A binder for this site on a putative quinol monooxygenase from an unclassified Mucilaginibacter has to satisfy several kinds of chemistry at once. Greasy side chains from helices and strands lie among charged ones, alongside backbone groups open to hydrogen bonding. The problem is to cover the hydrophobic surface without stranding its polar neighbours.

The target sequence: MEPLVLLIKFTANAGNKKEFKRLLMELFEAISKEPTFVNAILHEGVQQPDEILVYETWNETLENFLKVQMVKPYRALYEKALTALNVTRELSVYTPFASWVAEVPNRKLL

The starting binder, a nanobody: QVQLQESGGGLVQPGGSLRLSCAASGTNLATNFIGWYRQAPGKERELVASIFGSVIEVYAESVEGRFTISRDNVKNTLYLQMNSLKPEDTAMYYCRDFNSNSWGQGTQVTVSS

Predicted complex (target, then binder):
């Protein structure tokens, strides 16, 4: 199965960003246990301080992701937080065609 | 402020057709991830059909070949054409804008013999 890549760009003002990051990390703790989950990297914007970018990869079709993963009950707190903290998001979908991984594992801690 | 308003539901016989509409304001359906979901009594809400970007359409297997999602970017309106309706299609149908996490109030579709 070809991997599915999602890029989700969140916009959260400085007053709500810390709480949203905490909730987002809790969401990904649950997500990381899904059998089709591959990895995710969560980023803060350097030039756009109100932005958080999620890069996530799944062994799953877009159709099944939409039908199964996006409706999981454990997403409820995260979904409520989007409204409560006035966080908006943009989704972009990709199919990878090449990848490189360095042989030095500790680089990912950066 | 995002607002989504569904219409076009109703009572129809098996094999019949309905066309649902979702009029949107405060969001741009042409560029957003949007779709139709449904919830039958006692069941969880499920994806029916979605459209992403300009050309990506995704359908639940149970409706593939029978339902068609489309949109009118001038009217900022999403449509669901439902053909060959079956009793198992009976549900409340909702329009969703993923980008703002907004839902409409729903429109009831009832297919009864």
């Amino acid at each position: 199965m070809e991997p599915l890549v999602l890029l989700i760009k969140f916009t959260a003002n400085a007053g709500n960003k810390k709480e949203f990051k905490r909730l987002l990390m809790e969401l990904f703790e649950a997500i990381s246990k899904e059998p089709t989950f591959v990895n995710a990297i969560l980023h803060e914007g350097v030039q756009q301080p109100d932005e958080i970018l999620v890069y996530e990869t799944w062994n799953e079709t877009l159709e099944n992701f939409l039908k199964v993963q996006m409706v999981k009950p454990y997403r409820a707190l995260y979904e409520k937080a989007l409204t409560a903290l006035n966080v908006t998001r943009e989704l972009s979908v990709y199919t990878p065609f090449a990848s490189w991984v360095a042989e030095v594992p500790n680089r990912k801690l950066l | 402020q995002v607002q989504l308003q569904e219409s076009g539901g109703g009572l129809v016989q098996p094999g019949g057709s309905l066309r649902l509409s979702c009029a949107a304001s405060g969001t741009n359906l042409a560029t957003n991830f949007i779709g139709w979901y449904r919830q039958a009594p006692g069941k969880e809400r499920e994806l029916v059909a979605s459209i992403f970007g300009s050309v990506i359409e995704v359908y639940a297997e149970s409706v593939e070949g029978r339902f068609t999602i489309s949109r009118d970017n001038v009217k900022n309106t999403l449509y669901l054409q439902m053909n060959s309706l079956k009793p198992e299609d009976t549900a409340m149908y909702y329009c969703r804008d993923f980008n703002s996490n907004s839902w409409g109030q729903g429109t009831q579709v009832t297919v009864s013999s």

Every structure, gain, loss and tie described here came from computation, with nothing measured in a lab. Residues are numbered sequentially along each chain, not by an antibody scheme. A script made each variant from the best design so far, called the baseline.

## Leucine at 50, arginine at 98

The first variant changed S to L at position 50, in the binder's CDR2 loop, and F to R at position 98, in CDR3. S50 had grazed target L66, while F98 lay against target M70, R89 and L91 and hydrogen-bonded to R89 through its backbone.

Predicted binding was essentially unchanged, and the baseline stayed. L50 still only brushed L66. R98 kept the M70 contact and backbone bond, lost L91, and formed a salt bridge with target E79. Its charge also sat near target R89, so repulsion and lost packing may have offset the new bridge.

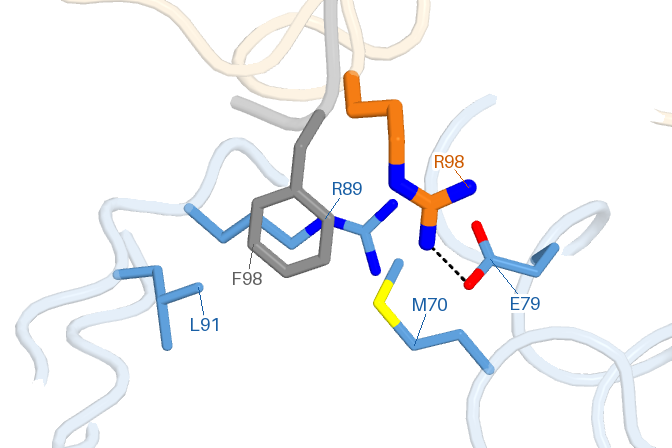
F to R at position 98 near target M70, E79, R89 and L91, with the old side chain gray, the new one orange and target residues blue. Only one of the repeated predictions is pictured each time, with dashes for its possible hydrogen bonds; the text counts only contacts that most of the models share.

## Leucine at 98, valine at 99

F to L at position 98 came with N to V at position 99. Next to the F98 ring and its hydrophobic contacts, binder N99 had joined CDR3 to target R89, backbone to backbone.

The variant scored below the baseline. It could not be placed reliably on the target, leaving no new contacts to read. A smaller side chain at 98 may have covered less surface, but either change could have been responsible.

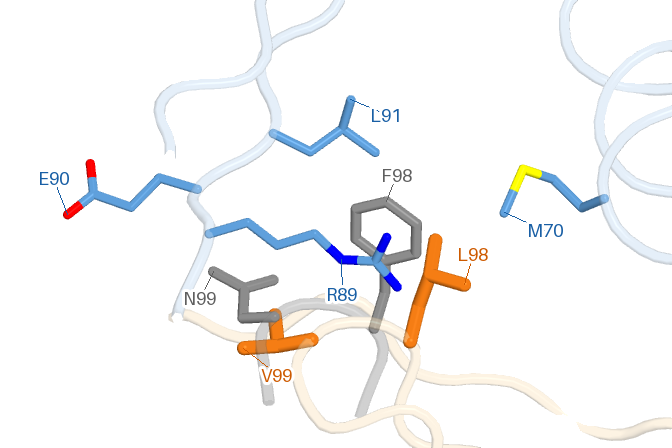
F to L at position 98 and N to V at position 99, with target M70, R89, E90 and L91.

## Arginine at 101

Further along CDR3, the change was N to R at position 101. The asparagine had rested against target L82 and hydrogen-bonded to target R89 and to both the side chain and backbone of E79.

The result was a predicted loss, and the binding geometry was uncertain. Arginine may have been too long for this spot, or repelled by target R89.

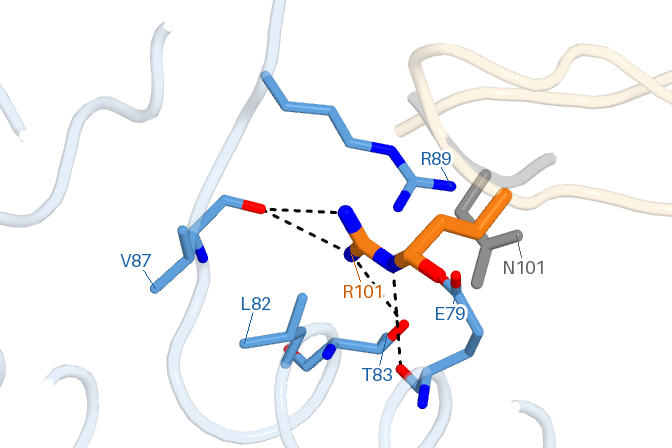
N to R at position 101, among target E79, L82, T83, V87 and R89.

## Serine at 101

Changing N to S at position 101 put a shorter polar residue where asparagine had met target E79, L82 and R89.

Predicted binding improved, and this became the baseline. S101 kept the E79 bonds and L82 contact, gave up the R89 bond, and made a backbone hydrogen bond to target T83. Elsewhere, the backbone of binder Y59 gained a bond to target K67. The smaller side chain perhaps let the loop settle more comfortably against the helix.

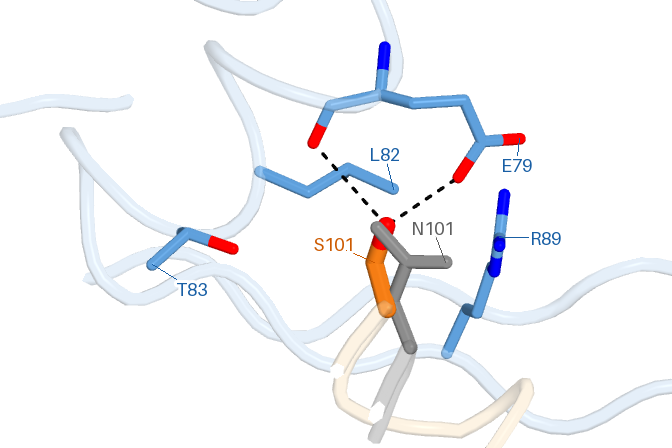
N to S at position 101, beside target E79, L82, T83 and R89.

## Phenylalanine at 99

Next came N to F at position 99. In the current baseline, N99 held the backbone of target R89 through both its own backbone and its side chain.

This variant scored far below the baseline, with no dependable model of the complex. A phenyl ring cannot replace the amide's hydrogen bond, and its bulk may also have disturbed the backbone pairing.

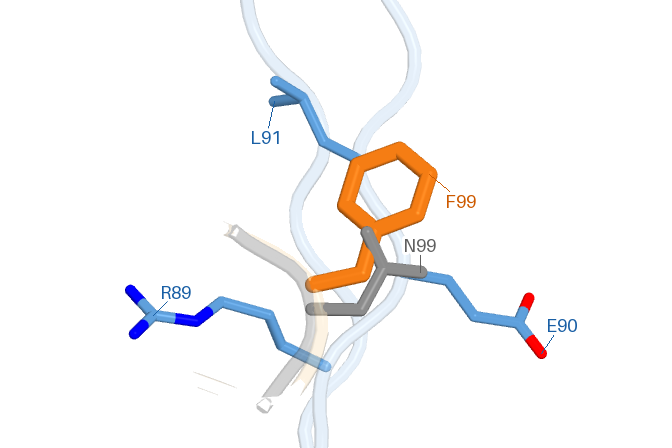
N to F at position 99, next to target R89, E90 and L91.

## Tryptophan at 98

The change of F to W at position 98 enlarged the aromatic side chain that lay across target M70, R89 and L91.

It brought a predicted gain and was carried forward with S101. W98 preserved those contacts and the backbone bond to R89, and also reached target I8. The broader ring probably filled the hydrophobic patch better. The gain came despite binder V58 losing contact with target E63 and binder Y59 losing its bond to target K67.

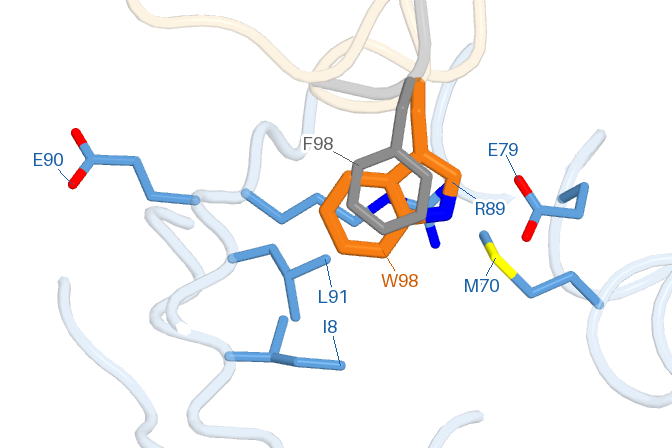
F to W at position 98, surrounded by target I8, M70, E79, R89, E90 and L91.

## Aspartate at 52, histidine at 96

This variant paired F to D at position 52, in CDR2, with R to H at position 96, in CDR3. F52 had covered target L91 and V93. R96 had formed a salt bridge with target E79, close to the like charge of target R89.

The pair was inferior by the score. Neither new residue held a steady target contact, although binder V58 met target E63 and W98 met target E90. Lost hydrophobic cover and the lost salt bridge were both plausible causes.

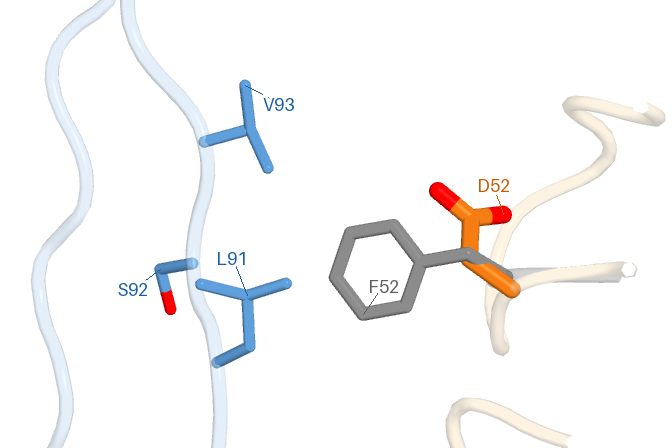
F to D at position 52, opposite target L91, S92 and V93.

## Serine at 99

With N to S at position 99, a small hydroxyl replaced the amide that had bonded to the backbone of target R89.

Predicted binding was reduced. Yet S99 made the same kinds of backbone and side-chain bonds, and binder V58 regained target E63. The contacts did not explain this loss.

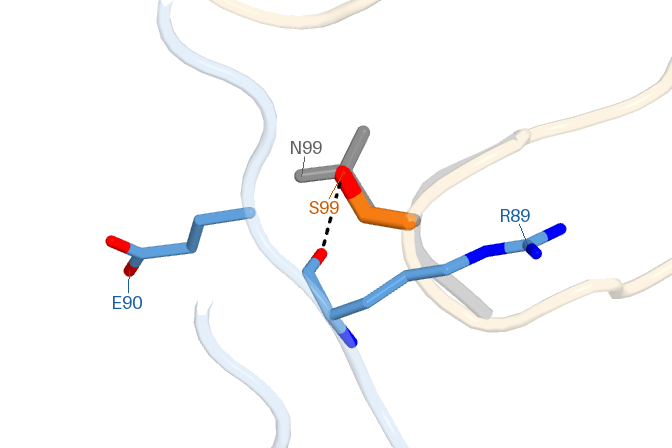
N to S at position 99, alongside target R89 and E90.

## Isoleucine at 52, aspartate at 99

F to I at position 52 was combined with N to D at position 99. The old residues had contacted target L91 and V93, and the target R89 backbone, respectively.

A large predicted loss followed, and the binder's placement was unresolved. Aspartate resembles asparagine in shape, but its charged side chain cannot donate a hydrogen bond and might have been repelled by target E90. Removing the ring at 52 could also have contributed.

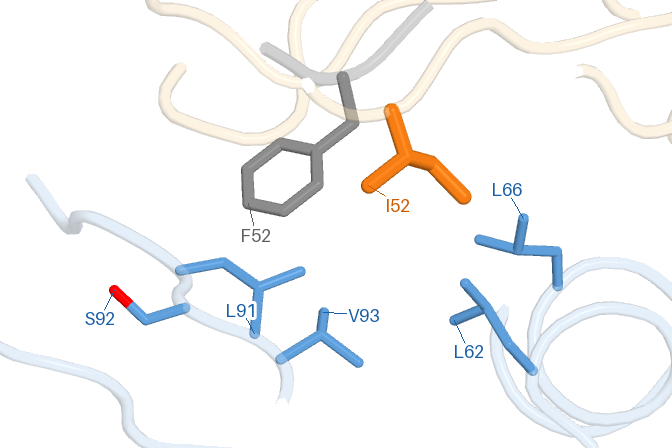
F to I at position 52, with target L62, L66, L91, S92 and V93.

## Glycine at 99, aspartate at 100

Adjacent CDR3 residues changed together, N to G at position 99 and S to D at position 100. N99 had paired with target R89, while S100 only skimmed target T83 and T88.

Predicted binding fell sharply, and no trustworthy complex emerged. Glycine may have made the loop too flexible, or the added charge may have been unwelcome. This variant could not separate the two.

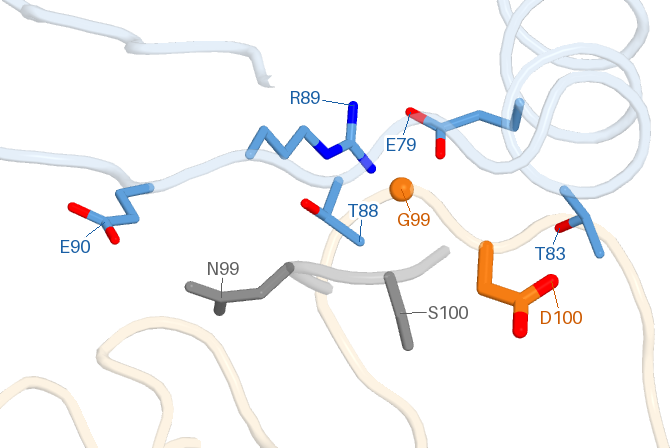
N to G at position 99 and S to D at position 100, overlaid on the baseline's pose near target E79, T83, T88, R89 and E90.

## Tyrosine at 99, aspartate at 101

Here the changes were N to Y at position 99 and S to D at position 101. N99 had bonded to the target's R89 backbone, and S101 had engaged target E79, L82 and T83.

The variant was far inferior by the score, and its contacts could not be assigned with confidence. Tyrosine may have shared phenylalanine's difficulty at 99, while aspartate would have brought negative charge toward target E79.

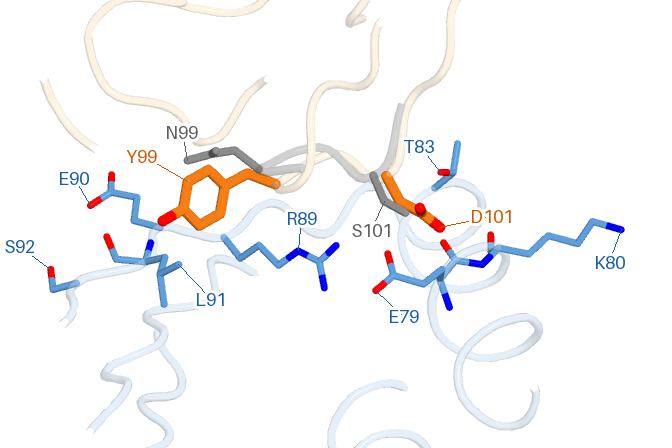
N to Y at position 99 and S to D at position 101, superimposed on the baseline's pose near target E79, T83, R89 and E90.

## Tyrosine at 52, threonine at 99

F to Y at position 52 added a hydroxyl to the ring over target L91 and V93. Alongside it, N to T at position 99 replaced the amide bonded to target R89.

Together they scored below the baseline. Y52 kept its packing and added a hydrogen bond to the L91 backbone, and binder V58 touched target E63. T99 retained the backbone pairing but lost the side-chain bond. Threonine was a reasonable suspect given the other results at 99, though neither change was tested alone.

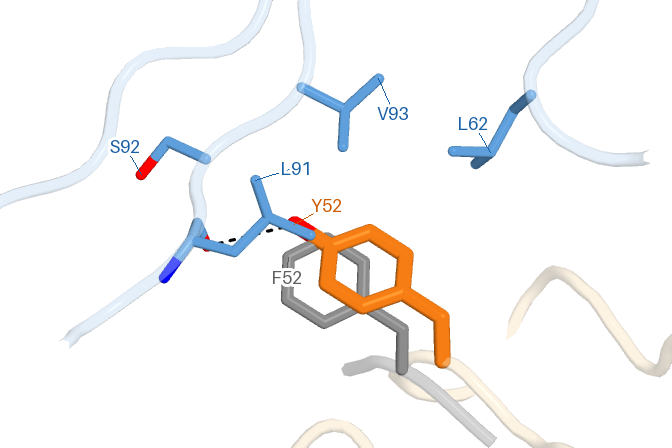
F to Y at position 52, near target L62, L91, S92 and V93.

## Threonine at 100

The change of S to T at position 100 added a methyl group to a residue in only glancing contact with target T83 and T88.

The score was about level, so the baseline was retained. T100 remained just as peripheral, which probably explains the tolerance. Binder L47 and Y59 picked up contacts with target K67, and V58 with target E63, without an evident benefit.

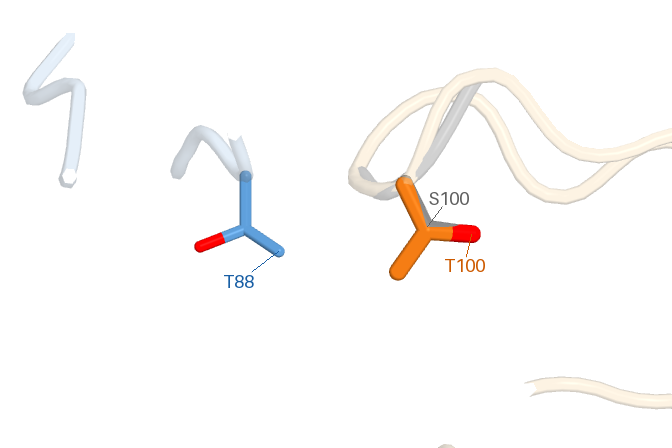
S to T at position 100, beside target T88.

## Asparagine at 98

Changing W to N at position 98 put a small amide in place of the ring spanning target I8, M70, R89 and L91.

Predicted binding was greatly reduced, and no convincing arrangement of the chains was found. Asparagine was probably too short and polar for this patch. Arginine, tolerated earlier, had at least offered a long hydrocarbon stem and a salt bridge.

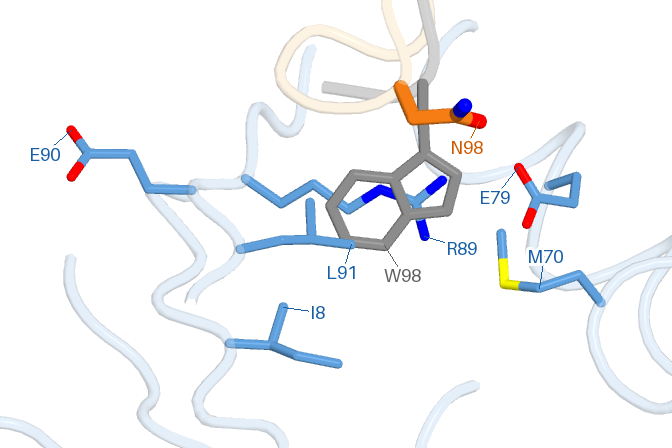
W to N at position 98, among target I8, M70, E79, R89, E90 and L91.

## Glycine at 52

F to G at position 52 removed the side chain that had rested on target L91 and V93.

This was a predicted loss. G52 made no lasting target contact, and binder F33 lost target M70, although V58 gained target E63. As a lone change, it gave the clearest suggestion that hydrophobic cover from position 52 mattered.

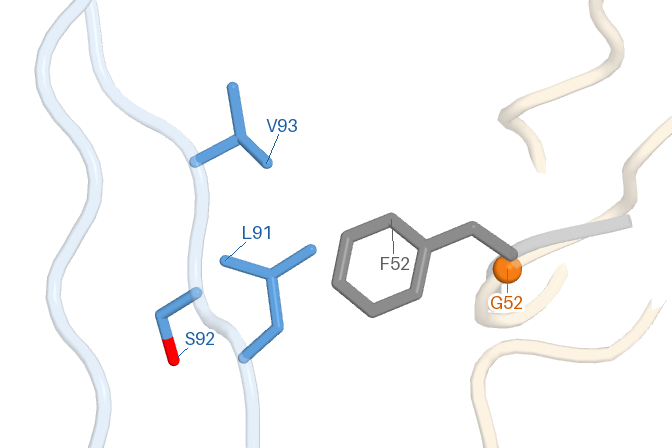
F to G at position 52, across from target L91, S92 and V93.

## Arginine at 99

With N to R at position 99, a long, positive side chain replaced the amide that had bonded to target R89's backbone.

The variant was inferior by the score. R99 kept the backbone pairing and formed a salt bridge with target E90, which binder W98 now touched too. The side-chain bond to R89 was gone, however, and the new bridge apparently could not replace whatever made asparagine fit.

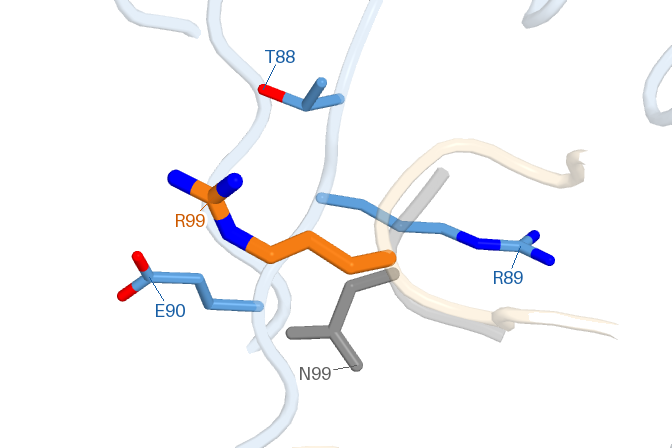
N to R at position 99, with target T88, R89 and E90.

## Leucine at 33, threonine at 56

This variant joined F to L at position 33, in CDR1, with I to T at position 56, in CDR2. Both old residues faced helical target surface, F33 at L66 and M70, and I56 at L62.

It scored far above the baseline and replaced it. L33 kept the L66 and M70 contacts, while T56 stayed against L62 and added a hydrogen bond to target E63. Binder L47 gained target V71, V58 regained E63, and S101 traded its bonds to target E79 for one to R89. A slimmer residue at 33 and a polar partner for E63 may have helped the binder reseat itself, but the credit could not be divided.

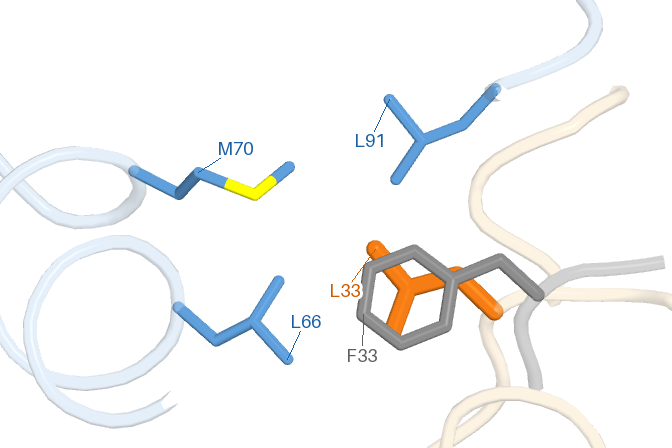
F to L at position 33, facing target L66, M70 and L91.

## Threonine at 55

In CDR2, V to T at position 55 swapped a methyl for a hydroxyl on a residue that had lightly brushed target L62.

Predicted binding hardly moved, and the change was not kept. T55 had no persistent contact, and binder T56 lost its bond to target E63. That bond alone was therefore unlikely to explain the preceding large gain.

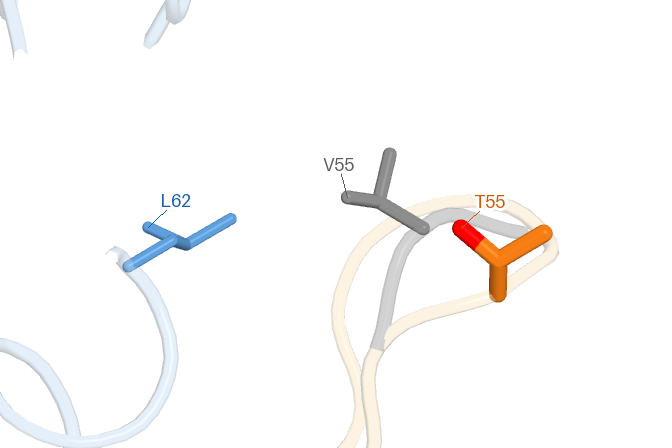
V to T at position 55, near target L62.

## What the predictions favored

The best design scored far above the start and had a confidently modelled interface. It carried F to L at position 33, I to T at position 56, F to W at position 98 and N to S at position 101.

Its sequence: QVQLQESGGGLVQPGGSLRLSCAASGTNLATNLIGWYRQAPGKERELVASIFGSVTEVYAESVEGRFTISRDNVKNTLYLQMNSLKPEDTAMYYCRDWNSSSWGQGTQVTVSS

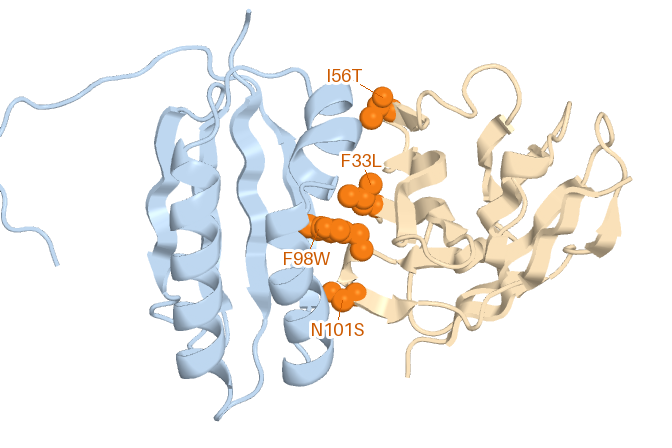
The final complex, with the target pale blue, the binder pale orange and side chains that differ from the start as orange spheres.

In CDR3, the predictions favored a large aromatic at 98, with tryptophan covering target I8, M70, R89 and L91. They favored asparagine at 99, bonded to the target's R89 backbone: every variant replacing it scored lower, even when the hydrogen bonds survived. Small, neutral serine suited 101, while peripheral positions 55 and 100 tolerated threonine.

Around that core, the favored design had phenylalanine at 52 over target L91 and V93, and the combination of leucine at 33 and threonine at 56 against target L62, E63, L66 and M70. Salt bridges linked binder R96 to target E79 and binder E64 to target K67, though neither was tested in isolation.

The predictions argued against a small polar residue at 98, stripping the side chain from 52, arginine at 101 and, especially, an aromatic ring at 99. Every variant introducing aspartate also lost ground, although always alongside another change. Overall, they favored covered hydrophobic patches and compact, neutral hydrogen-bonding groups over added charge.